Researcher: The target is a MafI family immunity protein from Shewanella, or possibly one domain of it: MKAGFKVKNIDEQIRNLLASATCGLSDFDVKNASEFIDHNEFGVAFELICDQLYENESQISSELIADISRIAKLMQLEDNSWSFLKENVG

The starting binder is an 82-residue minibinder: LEEKLARIKAVKATLERSLNSSVEDFRPFMEEARKEEGEGDEEGKKKKAEFYIELMLAYSRYITFLENRIAAQERKVAAARQ

Predicted starting complex, target first:
Amino acid sequence: MKAGFKVKNIDEQIRNLLASATCGLSDFDVKNASEFIDHNEFGVAFELICDQLYENESQISSELIADISRIAKLMQLEDNSWSFLKENVG
Amino acid sequence: LEEKLARIKAVKATLERSLNSSVEDFRPFMEEARKEEGEGDEEGKKKKAEFYIELMLAYSRYITFLENRIAAQERKVAAARQ
């Protein structure tokens, strides 16, 4: 069985991240992030999610922050693109 | 207050770089489309143009949103300095 379990990995990972973050985002935020994902702007969507989680003062689970960190590394983003969210964990 | 302003500005700057990159990808497509050569795949050209137009609109709307946030935050910073 070789059904591409790694195919579209970043696309699927960003969509899963958005789904996990939905509780901390407005409908407007979710729609905007989804539109950027649909147009292959994964970095933009990632930064939008992080920025809006911070702006909304959303409470972030340890699982969510771990996923954010992992995806940032996959995308080779600097830690400061998401690390400010550590204040919201808990 | 000032740290939040700097963060919003940094987000906008990153977004503007991404927009510029997308414009650079789209520019050669627009130059080729202006040839009006009738390549026989007119529907494909239309869908690609719609893709980029939709993306530009998404960028424009989010940048405007950030500009409004920046203006509001600048007013808060100015008020706090009084």

Where does it sit?

Modeller: Its two helices cover a mostly helical site that combines the target's nonpolar F28, F36, V44, L48, Y54 and F84 with H39 and the acidic E41, E47, D51 and E55. All structures and binding effects here come from a model, with no assay behind them. Substitutions are always in the binder, and the best design so far is the baseline.

Researcher: K4 forms a salt bridge with target E55, S18 grazes V44, and Y62 rests on F36 and L48 while hydrogen-bonding to D51. Would K4->Y, S18->F and Y62->V leave binding unaffected?

Modeller: No, predicted binding drops sharply, with no reliable placement. Valine probably cannot fill the tyrosine's space, but any of the three could be responsible.

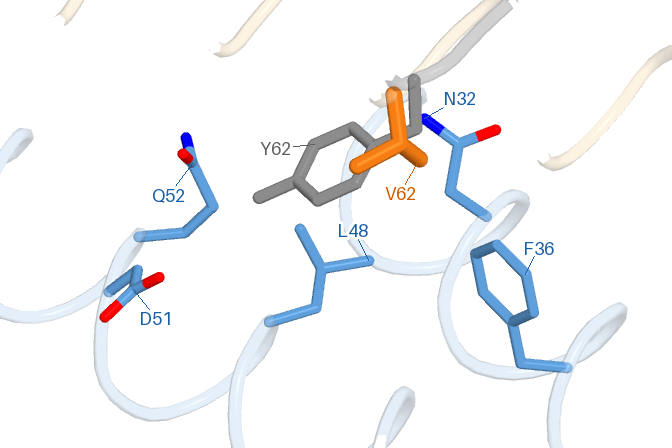
Y62->V near target F36, L48 and D51, with the old side chain gray, the new one orange and target residues blue. These views use one predicted model apiece and draw its polar contacts as dashes; the description keeps to bonds found in a majority of the models.

Researcher: R7 lies against target Y54 and F84, E54 hydrogen-bonds to H39, and Y59 covers F36, E41 and V44, hydrogen-bonding to E41. Is complex formation favoured by R7->L, E54->R and Y59->G?

Modeller: It is predicted to be strongly disfavoured, and the pose is uncertain. Glycine removes a whole ring and tends to destabilise helices, which may contribute.

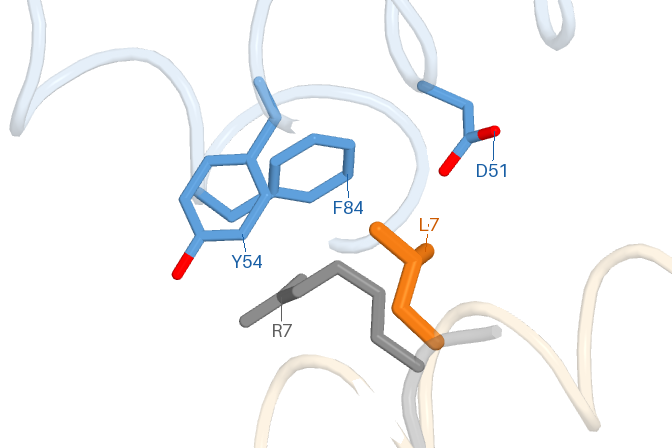
R7->L, overlaid on the baseline pose, near target D51, Y54 and F84.

Researcher: At those same positions, do R7->T, E54->Q and Y59->Q leave binding unchanged?

Modeller: No, modelled binding goes down, again without a dependable pose. Glutamine may be a poor replacement for a ring against nonpolar surface.

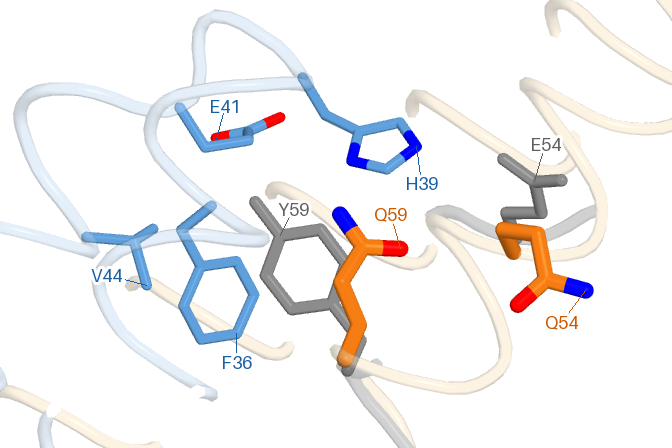
Y59->Q and E54->Q near target F36, H39, E41 and V44.

Researcher: F51 leans on target H39, while R69 pairs with D51 and E55 and hydrogen-bonds to Q52. Do F51->N, Y59->E and R69->E strengthen or weaken the complex?

Modeller: They weaken it in the prediction. N51 hardly reaches H39, and the new glutamates sit near target E41 and E55, where they are probably repelled.

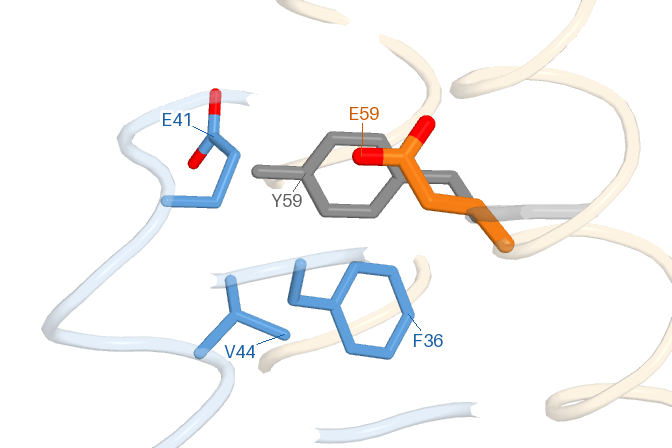
Y59->E near target F36, E41 and V44.

Researcher: L55 nestles against target F36, H39 and E41. Is L55->Q a downgrade?

Modeller: Yes, a predicted downgrade, with no trustworthy pose. This lone substitution suggests that the spot needs nonpolar packing.

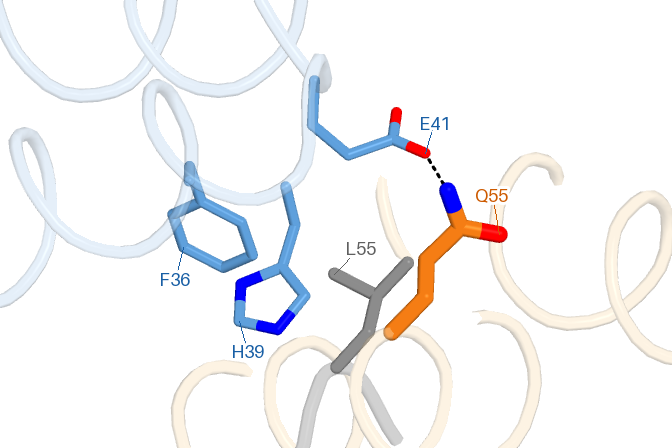
L55->Q near target F36, H39 and E41.

Researcher: F65 touches target F28 and Q52. Would F65->N, together with F51->L and R69->N, leave binding unaffected?

Modeller: No, it is expected to drop. N65 hydrogen-bonds to Q52 and L51 makes a backbone hydrogen bond with H39, but these apparently cannot offset losing two rings and the arginine's salt bridges.

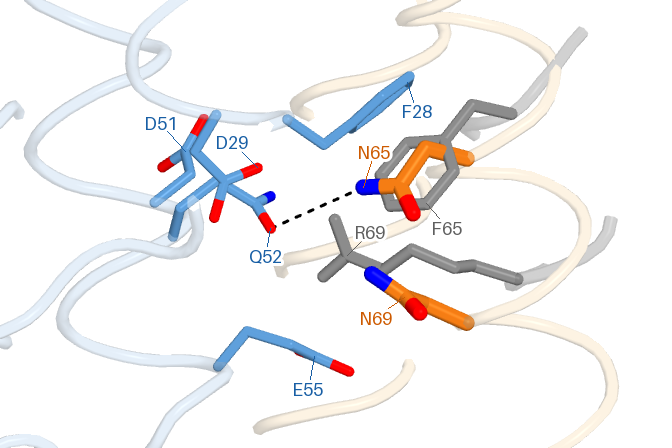
R69->N and F65->N near target F28, D51, Q52 and E55.

Researcher: Is the complex favoured by F51->G alone, at the contact with target H39?

Modeller: The model disfavours it. Glycine scarcely touches H39, so the ring's packing probably matters, though the helix may suffer too.

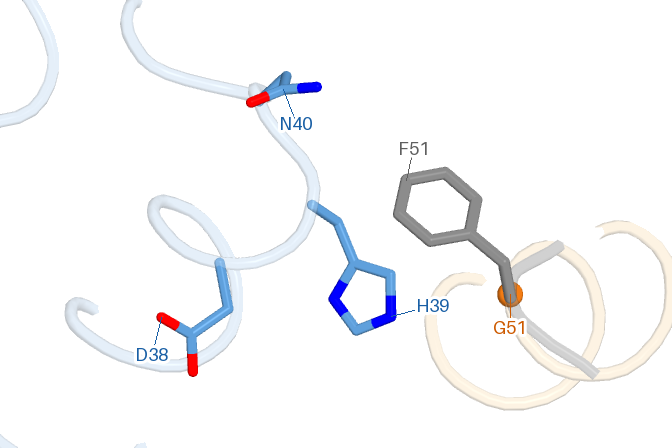
F51->G near target D38, H39 and N40.

Researcher: Does K4->Q, at the salt bridge to target E55, leave binding unchanged?

Modeller: No, computed binding goes down. Q4 settles against Y54, and the binder's R69 loses its bridge to D51. Positive charge seems useful beside this acidic patch.

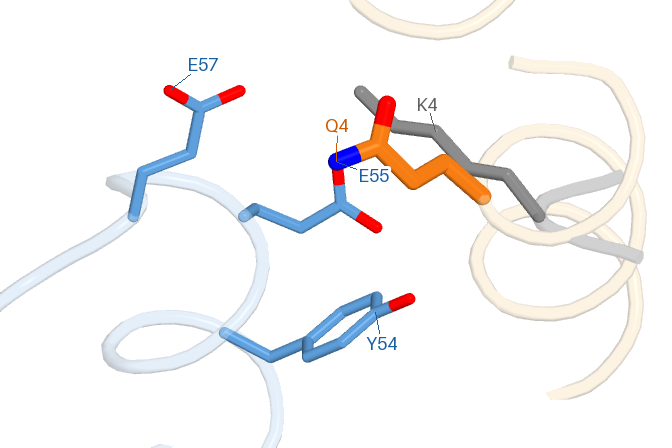
K4->Q near target Y54, E55 and E57.

Researcher: Do E54->F, Y59->L and F65->L, at the contacts with target H39, F36 and F28 respectively, strengthen or weaken the complex?

Modeller: They are predicted to weaken it greatly, leaving no credible pose. Hydrophobicity alone seems insufficient, so shape or the hydrogen bonds may matter.

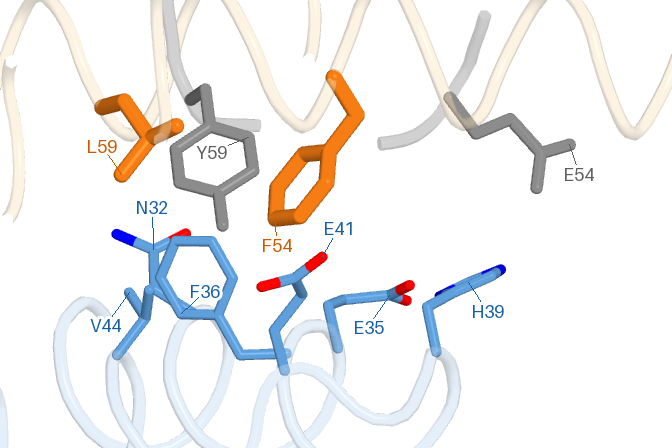
Y59->L and E54->F near target F36, H39, E41 and V44.

Researcher: V11 only brushes target D51. Is V11->I a downgrade?

Modeller: No, a lateral move in the model, and it is not kept. Isoleucine reaches D51, but a little more hydrocarbon against a carboxylate presumably offers little.

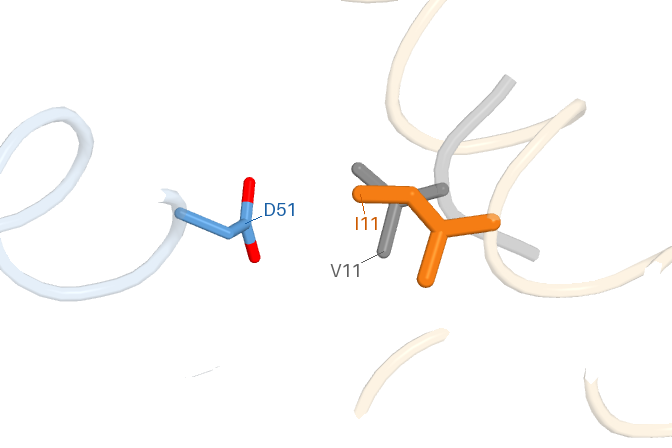
V11->I near target D51.

Researcher: Would V11->F, at that same spot, leave binding unaffected?

Modeller: No, predicted binding rises, and this mutant becomes the baseline. The ring reaches target E47 and L48, probably burying surface that the smaller residues miss. The gain comes despite the binder's K4 and R69 each losing a salt bridge.

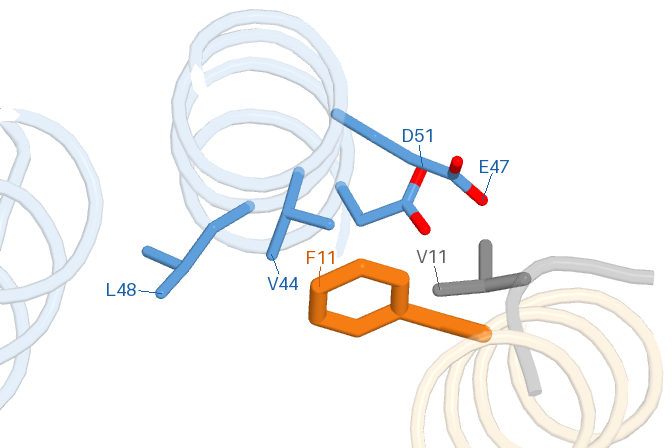
V11->F near target V44, E47, L48 and D51.

Researcher: Y62 now touches target F28, N32, F36 and L48 and hydrogen-bonds to D29, while E54 still meets H39. Is the complex favoured by F11->L, E54->D and Y62->H?

Modeller: It is heavily disfavoured in the prediction. L11 falls back to D51, D54 loses the H39 hydrogen bond, and H62 loses F28 and D29. All three may be too short.

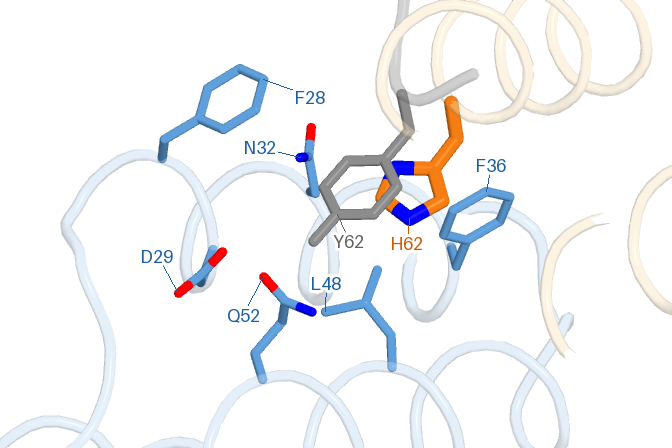
Y62->H near target F28, D29, N32, F36 and L48.

Researcher: Does R7->M, against target Y54 and F84, leave binding unchanged?

Modeller: Yes, essentially unchanged as modelled, so the baseline stays. Methionine keeps both contacts and adds D51, suggesting that a long side chain matters more here than charge.

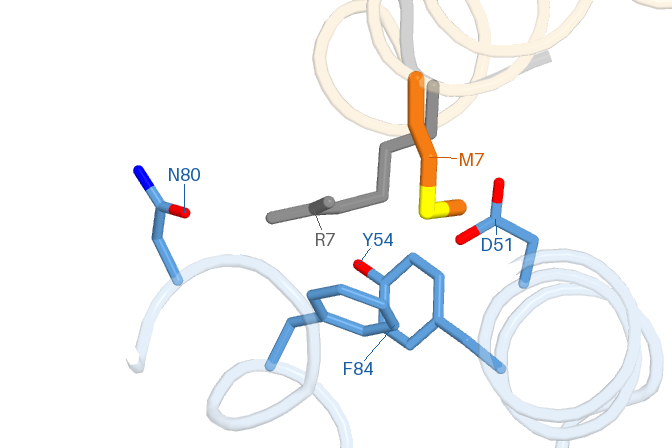
R7->M near target D51, Y54 and F84.

Researcher: E3 touches target Y54 and lies near the like-charged E87. Do E3->Y, F51->W beside H39, and Y59->F over F36 strengthen or weaken the complex?

Modeller: They are predicted to strengthen it, and all three are kept. Y3 lies on Y54 and F84 without the charge conflict, and W51 adds a backbone hydrogen bond with H39. F59 retains its packing, so the hydroxyl's bond to E41 looks dispensable. The credit cannot be divided.

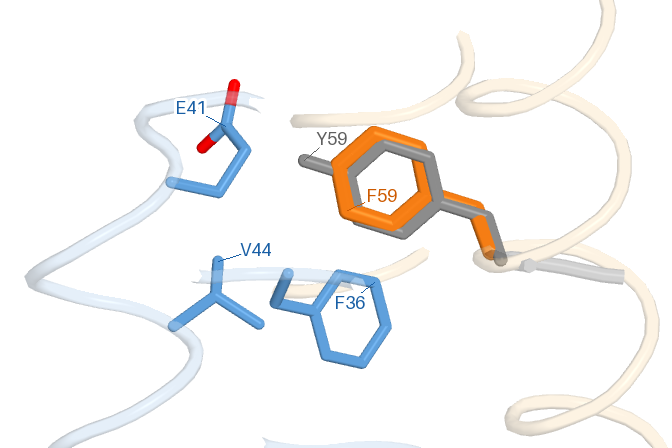
Y59->F near target F36, E41 and V44.

Researcher: I8 touches target E55, the binder's E32 has no lasting contact, and A58 meets E35 and F36. Is the mutant with I8->N, E32->R and A58->L a downgrade?

Modeller: No, a predicted upgrade and the new baseline. N8 hydrogen-bonds to E55, L58 extends to target N32, and R32 still has no stable partner. Better polar matching and fuller packing are both plausible, but neither is isolated.

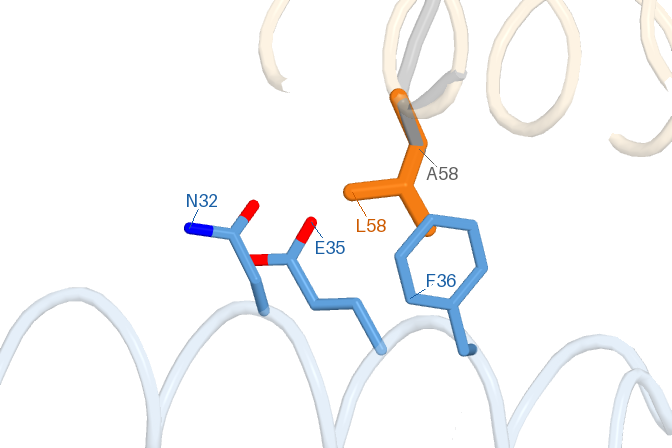
A58->L near target N32, E35 and F36.

Researcher: F65 now rests only on target F28. Would F65->I leave binding unaffected?

Modeller: No, it is expected to drop. Isoleucine still touches F28, but the binder's R61 no longer does. Ring against ring may be the better fit.

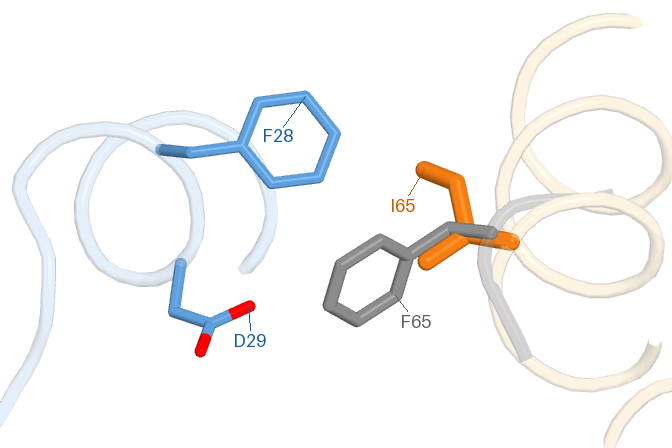
F65->I near target F28 and D29.

Researcher: F59 covers target F36, E41 and V44. Is the complex favoured by F59->W?

Modeller: It is computed to be disfavoured. Tryptophan loses V44, perhaps because the larger ring cannot sit as deeply.

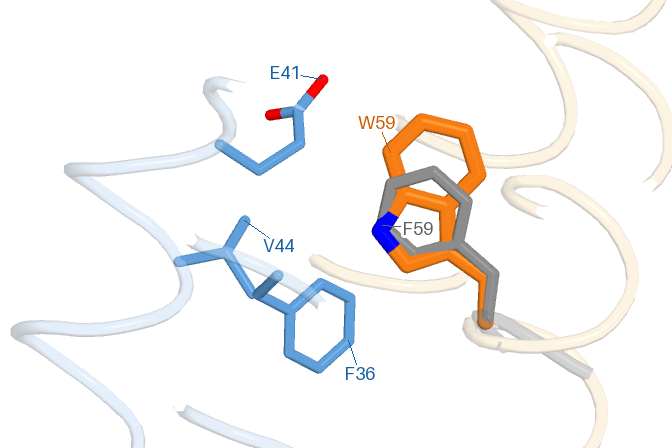
F59->W near target F36, E41 and V44.

Researcher: Which design is best overall?

Modeller: The one carrying E3->Y, I8->N, V11->F, E32->R, F51->W, A58->L and Y59->F, with a confident modelled interface and predicted binding far above the start: LEYKLARNKAFKATLERSLNSSVEDFRPFMERARKEEGEGDEEGKKKKAEWYIELMLLFSRYITFLENRIAAQERKVAAARQ

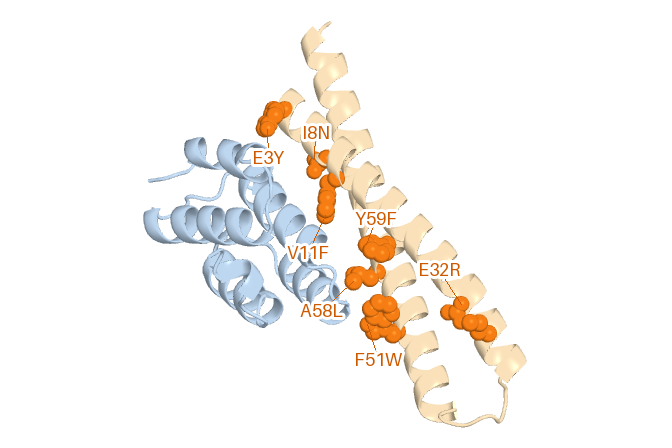
The final complex, target pale blue and binder pale orange, with side chains that differ from the start as orange spheres.

Researcher: What does this target want from a binder?

Modeller: The predictions favour well-fitted nonpolar packing edged with polar partners. Single substitutions support phenylalanine at binder position 11 against target E47 and L48, leucine at 55 and an aromatic at 51 against H39, a six-membered ring at 59 over F36 and V44, and phenylalanine at 65 on F28. They also support lysine at 4 near E55, while 7 accepts a long side chain, charged or neutral.

Evidence from combined substitutions is less certain, but favours Y3, N8, E54, L58, Y62 and R69 in the binder. The predictions argue against shrinking the central rings, putting glutamine at 55 or tryptophan at 59, and probably against facing the target's E41 and E55 with more acids.